The starting design is a nanobody of 119 residues, modelled against a DUF433 domain-containing protein from the Bacteroidota/Chlorobiota group.

Target sequence: MLTLSVVTPEKKKQIGLTDMNEWQKRITINPDQCGGRPCIRGLRIRVIDILDLLAAGLNQDEILDELPDLEKEDILAALKYASKKLDHPVIAA

Starting design: QVQLVESGGGLVQAGGSLRLSCAASGSIFPGSLAGWYRQAPGKQRELVATISKKGRTNYADSVKGRFTISRDNAKNTVYLQMNSLKPEDTAVYYCRHFDRAGGYLAFYWGQGTQVTVSS

Residues are numbered sequentially along each chain, not by an antibody scheme. All structures and outcomes here are computed predictions, unverified by measurement.

The nanobody sits on a largely acidic, helical surface. Its CDR2 faces the target's Asp61, Glu62, Asp65 and Glu66, while Leu33 in CDR1 rests against target Leu58 and Glu66. CDR3 reaches across the target's Arg44, Arg46, Asp49, Asp52, Leu53 and Leu67, and the framework meets target Ala56 and Gly57. Each candidate modifies the working design, meaning the best one so far.

## Candidate 1

With L33I/R56K/G103Y/Y104H, predicted binding comes out far weaker than for the starting design, which stays. The model cannot place this candidate reliably. The changes disturb Leu33's fit against target Leu58, Arg56's salt bridge to target Asp65 and Tyr104's contact with target Arg46, and add bulk near target Arg44. Their effects cannot be separated.

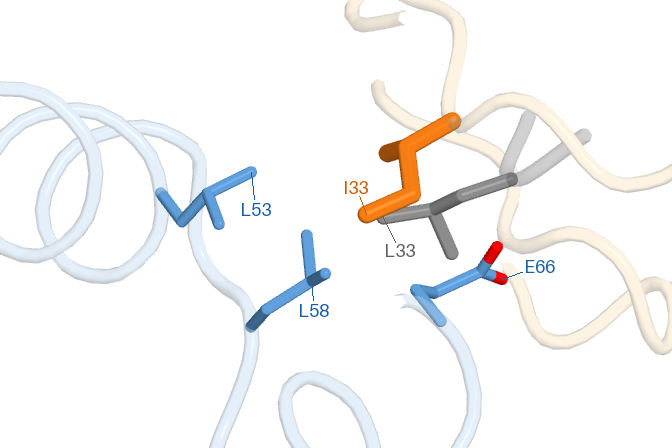
L33I beside target Leu53, Leu58 and Glu66, with the old side chain gray, the new one orange and target residues blue. Throughout, dashed lines are the polar contacts of just the one model drawn; a bond that most other predictions lack is treated as absent in the text.

## Candidate 2

S32Y/K53R/F98M/L105N is a probable wash and is not kept. Arg53 adds contact with target Pro68, and Asn105 hydrogen-bonds to target Asp49 but gives up the nonpolar contact with target Leu53. Met98 and the framework lose contacts around target Ala56 and Gly57, while Tyr32 remains peripheral. Gains and losses may cancel.

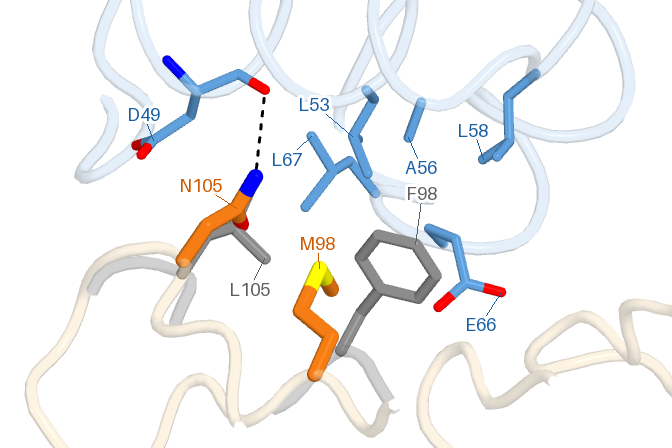
L105N and F98M near target Asp49, Leu53 and Ala56.

## Candidate 3

P30T/R100Y/Y104E/F107W behaves as an improved binder in the model and becomes the working design. The pose shifts. Arg100 touched only target Leu67, whereas Tyr100 lies against Ile45, Leu67, Pro68 and Asp69, hydrogen-bonding to the last. A ring with a hydroxyl suits such a nonpolar patch with an acidic edge.

Glu104 trades contact with target Arg46 for a salt bridge to Arg44. Trp107 keeps target Leu53 and adds a hydrogen bond to Asp49, which phenylalanine's ring cannot donate. Thr30 stays off the interface. Any of these changes may contribute.

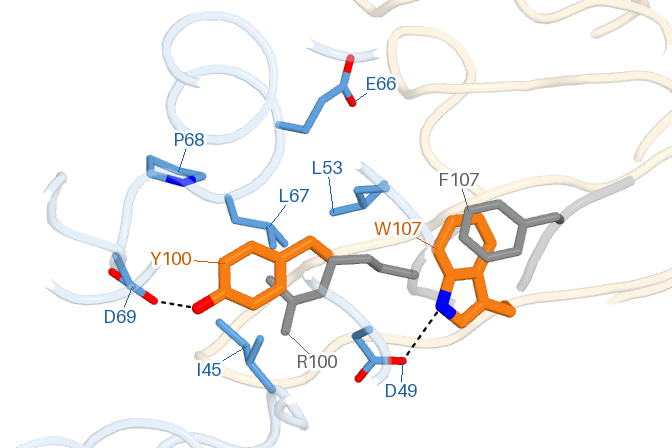
R100Y and F107W among target Ile45, Asp49, Leu53, Leu67, Pro68 and Asp69.

## Candidate 4

The interface of R56I/F98Q/Y100R/L105P is likely far worse than the working design's, so it is dropped. No dependable pose emerges. Isoleucine cannot form Arg56's salt bridge, now with target Glu62, and proline lacks the backbone NH that Leu105 can offer in pairing with target Arg44. Both aromatic rings beside target Leu67 also disappear.

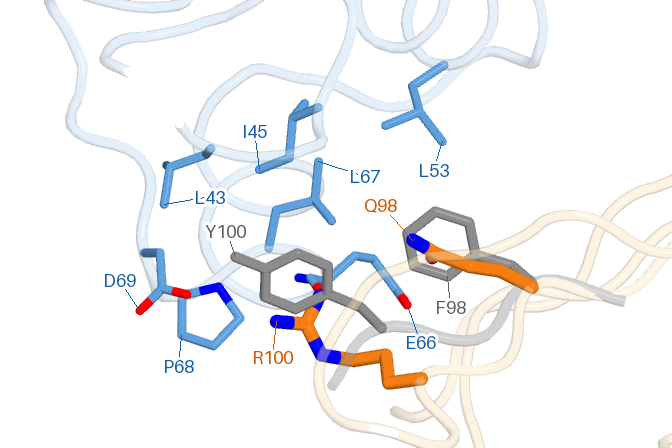
Y100R and F98Q laid onto the earlier pose, near target Ile45, Leu53, Leu67 and Asp69.

## Candidate 5

With S32W/R96K installed, the nanobody is predicted to be a much inferior binder and is set aside. The model finds no convincing placement. Ser32 and Arg96 only graze target Glu66 and Asp52, respectively, so their contacts do not explain the loss.

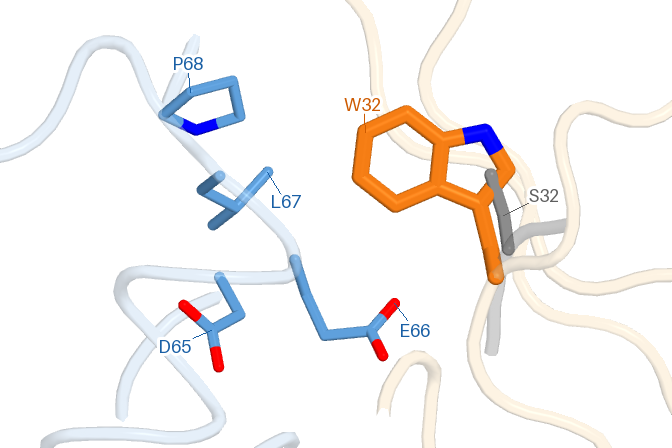
S32W near target Asp65, Glu66, Leu67 and Pro68.

## Candidate 6

With K53R/Y100W, computed binding comes out weaker, and the working design stands. Arg53 gains a salt bridge to target Glu66, but the pose shifts and Lys54 loses its own to target Asp65. Trp100 keeps target Ile45 and Leu67 and reaches Asp49, yet leaves Pro68 and Asp69. This suggests that a larger ring cannot replace tyrosine's shape and hydroxyl.

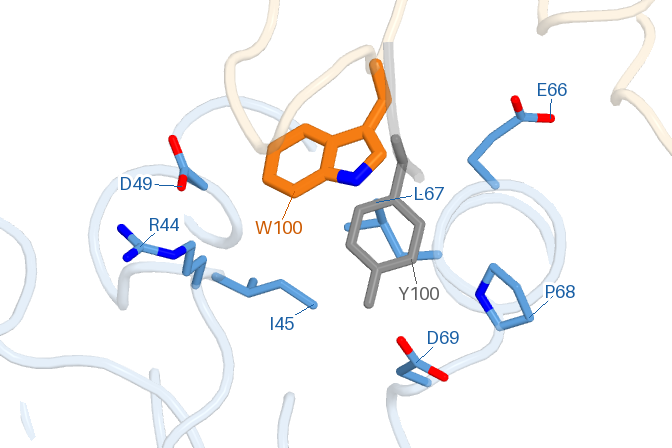
Y100W near target Ile45, Asp49, Leu67, Pro68 and Asp69.

## Candidate 7

N58T/Y100L is a probable large impairment and is discarded. Its position on the target is uncertain. Asn58 lay against target Gly57, and leucine lacks the flat ring and hydroxyl with which Tyr100 engaged target Pro68 and Asp69. Nonpolar character alone may be insufficient, though Thr58 could share responsibility.

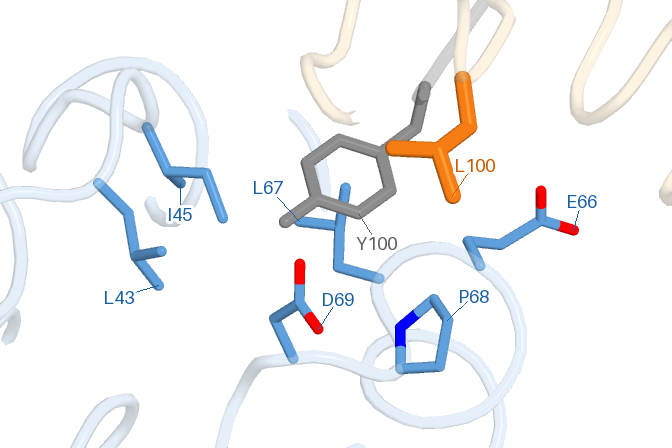
Y100L laid onto the earlier pose, near target Ile45, Leu67, Pro68 and Asp69.

## Candidate 8

F29D/F98L behaves as a better binder in the prediction and becomes the working design. Position 29 has no lasting target contact before or after. Leu98 only brushes target Leu53, Glu66 and Leu67, where Phe98 sat closely, and Lys53 loses a hydrogen bond to target Asp65. The contacts do not account for the gain.

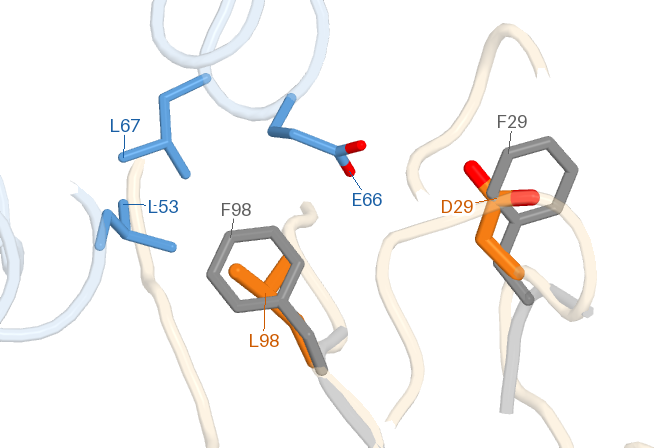
F98L and F29D, shown with target Leu53, Glu66 and Leu67.

## Candidate 9

The interface of L33A/W107F is likely much poorer, and neither change is kept. Ala33 retains its backbone hydrogen bond to target Glu66 but no longer reaches Leu58. Phe107 touches target Asp49, Asp52 and Leu53 without tryptophan's hydrogen bond. The pose shifts and both CDR2 salt bridges break, suggesting that one or both original residues help hold the orientation.

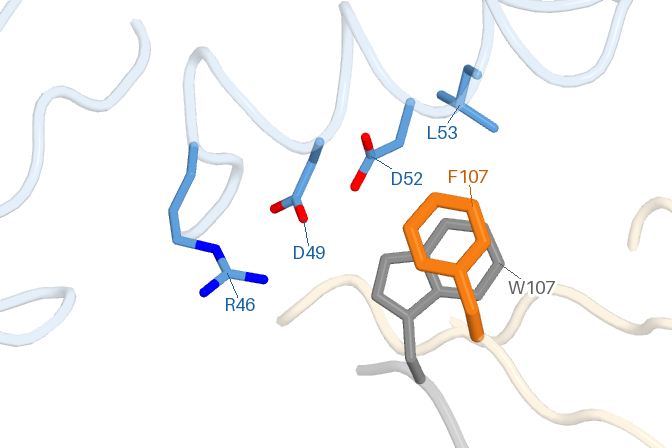
W107F beside target Arg46, Asp49, Asp52 and Leu53.

## Candidate 10

With S32T/R56D installed, the nanobody is expected to prove an inferior binder, so the working design remains. Thr32, like serine, hardly meets target Glu66. Arg56 formed a salt bridge with target Glu62 and a hydrogen bond to the Gly57 backbone. Asp56 loses both and brings a negative charge close to Glu62, the likeliest cause.

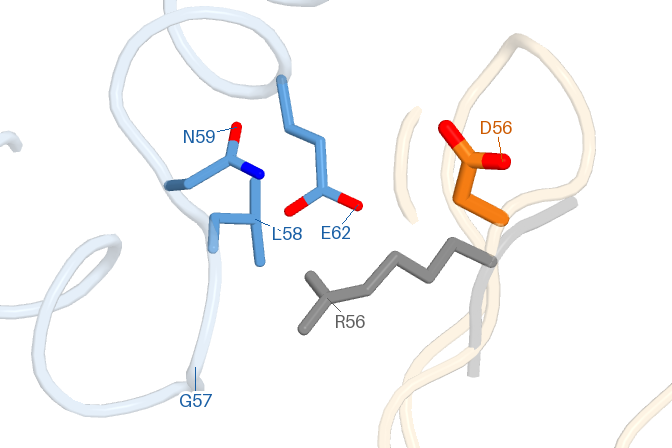
R56D near target Gly57, Leu58 and Glu62.

## Candidate 11

With T50K/S52A/N58D/R96K, predicted binding comes out far weaker, and the candidate is dropped. Lys50 gains a hydrogen bond to the target Gly57 backbone, but Asp58 loses the one asparagine made there, as expected when a donor becomes a carboxylate. Ala52 remains marginal and Lys96 loses its light touch on target Asp52. Gly103's backbone bond to target Arg44 also goes.

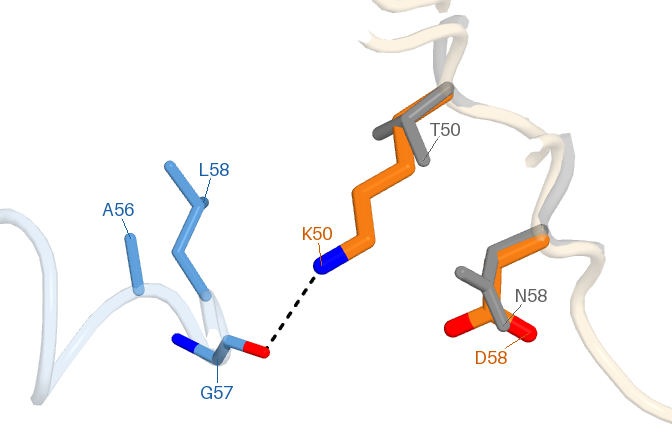
N58D and T50K near target Ala56, Gly57 and Leu58, with the old binder laid onto the new pose.

## Candidate 12

L33I/R56L is a probable severe impairment and is not adopted. Ile33 keeps leucine's contacts and adds target Leu53. Leu56 still touches target Glu62 but forms neither the salt bridge nor the hydrogen bond to target Gly57. Those losses may matter, although isoleucine's branched shape could also cost something the contacts do not show.

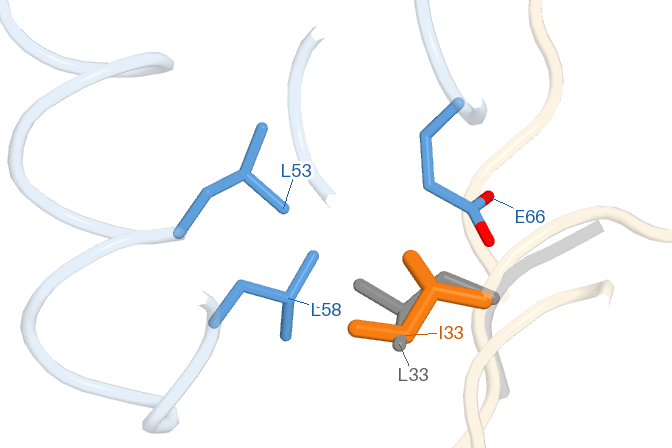
L33I against target Leu53, Leu58 and Glu66.

## Candidate 13

Y100N/L105W behaves as a badly compromised binder in the model and is set aside. The nanobody takes a different pose. Asn100 loses all of tyrosine's contacts, while Trp105 spreads over target Asp49, Asp52, Leu53 and Glu66 without Leu105's backbone bond to Arg44. The added bulk apparently cannot replace these anchors.

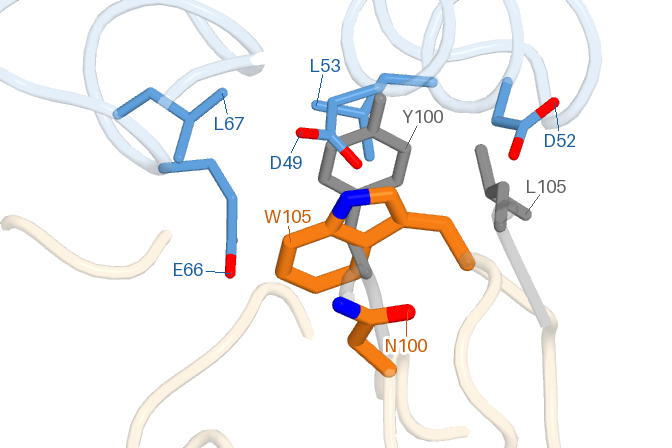
L105W and Y100N near target Asp49, Leu53 and Leu67, with the old binder laid onto the new pose.

## Candidate 14

The interface of S32A/L33A/L98N/Y100G is likely far worse, leaving the working design in place. No trustworthy pose is found. The changes remove the side chains covering target Leu58 and the Ile45/Leu67/Pro68 patch, and put a polar group near target Leu53. Lost nonpolar contact is a plausible explanation.

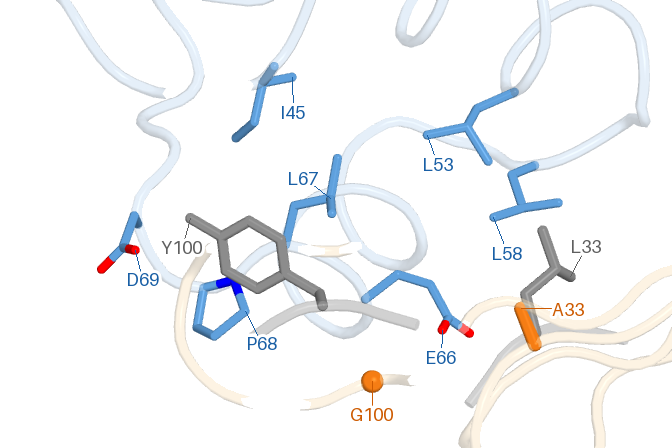
Y100G and L33A laid onto the earlier pose, near target Ile45, Leu58, Leu67 and Pro68.

## Candidate 15

With S32H/N58P installed, the nanobody is predicted to prove a superior binder and becomes the working design. His32 only skims target Glu66, as serine did. Pro58 stays against target Gly57 without asparagine's hydrogen bond, while Arg96 gains a salt bridge to target Asp52. Proline may stiffen the end of CDR2, but neither change is tested alone.

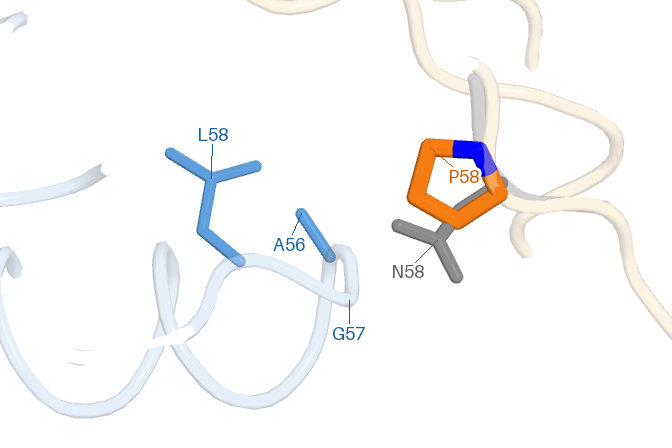
N58P beside target Ala56, Gly57 and Leu58.

## Candidate 16

With G31N/S52A/P58N/L98M, computed binding comes out about equal, so nothing is carried forward. Asn58 restores the hydrogen bond to target Gly57, and Met98 sits closer to target Glu66 and Leu67. His32 gains a hydrogen bond to Glu66, but Arg96's salt bridge disappears, perhaps offsetting these gains. Asn31 and Ala52 offer little or no contact.

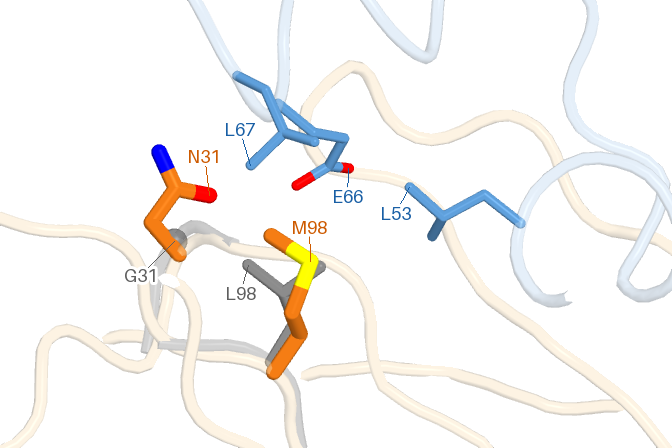
L98M and G31N, shown with target Leu53, Glu66 and Leu67.

## Candidate 17

L98I/Y100K is a probable major impairment and is discarded. The model cannot settle on a pose. Leu98 made only light contact, so losing Tyr100 seems the likelier cause. Lysine could complement target Asp69 in charge, but offers no ring to cover Ile45, Leu67 and Pro68.

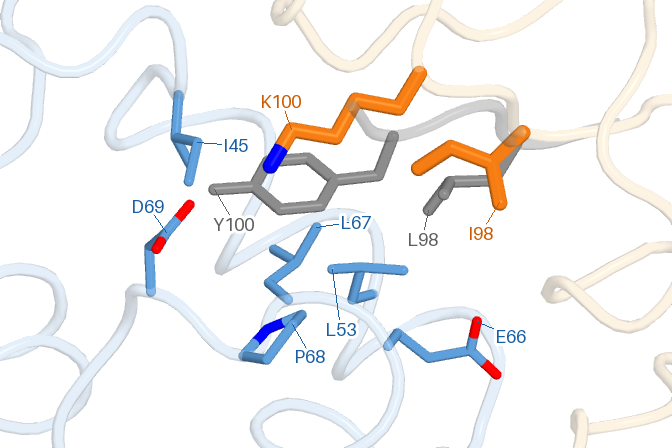
Y100K and L98I laid onto the earlier pose, near target Ile45, Leu67, Pro68 and Asp69.

## Candidate 18

L33N/L98F behaves as a heavily compromised binder in the prediction and is not kept. Asn33 retains leucine's contacts but places a polar amide against target Leu58, which may be costly. Phe98 presses against target Leu53 and Glu66. Elsewhere, Arg96's salt bridge and Leu105's backbone bond to target Arg44 are lost.

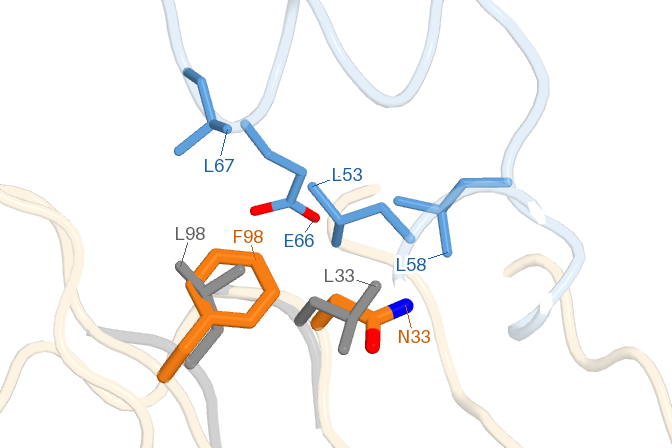
L33N and L98F near target Leu53, Leu58, Glu66 and Leu67.

## Candidate 19

The interface of S52A/K53R is likely about equal to that of the working design, which stays. Ala52 settles against target Leu58. Arg53 keeps its backbone hydrogen bond to target Glu66 and, like His32, makes closer contact with that residue. These additions bring no clear predicted gain.

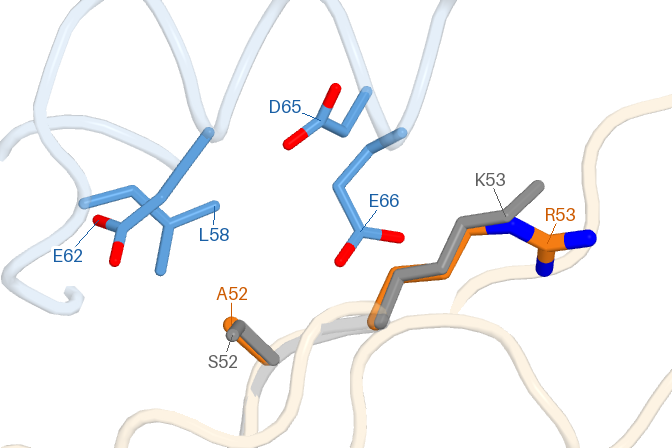
K53R and S52A near target Leu58, Glu62, Asp65 and Glu66.

## What the target favors

The best design is candidate 15, which carries F29D/P30T/S32H/N58P/F98L/R100Y/Y104E/F107W. Its interface is modelled with confidence, and it is predicted to bind far better than the start.

Final design: QVQLVESGGGLVQAGGSLRLSCAASGSIDTGHLAGWYRQAPGKQRELVATISKKGRTPYADSVKGRFTISRDNAKNTVYLQMNSLKPEDTAVYYCRHLDYAGGELAWYWGQGTQVTVSS

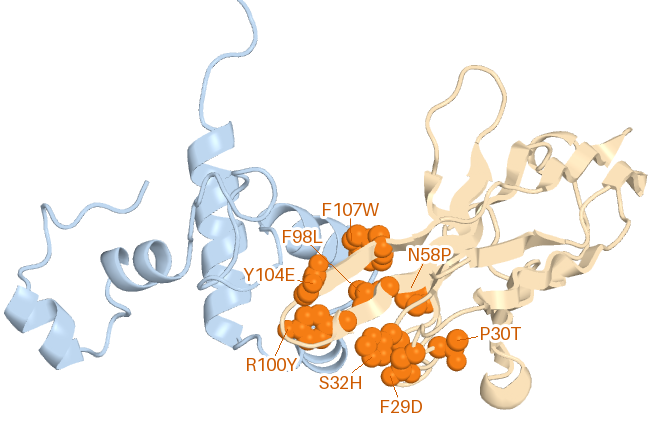
The final complex, with the target pale blue, the binder pale orange and side chains that differ from the start as orange spheres.

The predictions favor two nonpolar anchors on the binder: Tyr100, covering target Ile45, Leu67 and Pro68 with a hydrogen bond to Asp69, and Leu33, against target Leu58 and Glu66. Every candidate replacing either fares worse, though always alongside other changes. Trp107 similarly combines a ring against target Leu53 with a hydrogen bond to Asp49.

Around these, the predictions favor complementary charges: binder Lys54, Arg56 and Arg96 facing target Asp65, Glu62 and Asp52, respectively, and binder Glu104 near target Arg44. The backbones of Gly103 and Leu105 also pair with Arg44. The binder appears more tolerant of alanine at 52, arginine at 53, asparagine or proline at 58, and leucine or methionine at 98.

The modelled results argue against shrinking Leu33 or making it polar, replacing Tyr100 even with tryptophan, exchanging Arg56 or Arg96 even for lysine, placing an acid beside target Glu62, or disrupting CDR3's backbone pairing with target Arg44.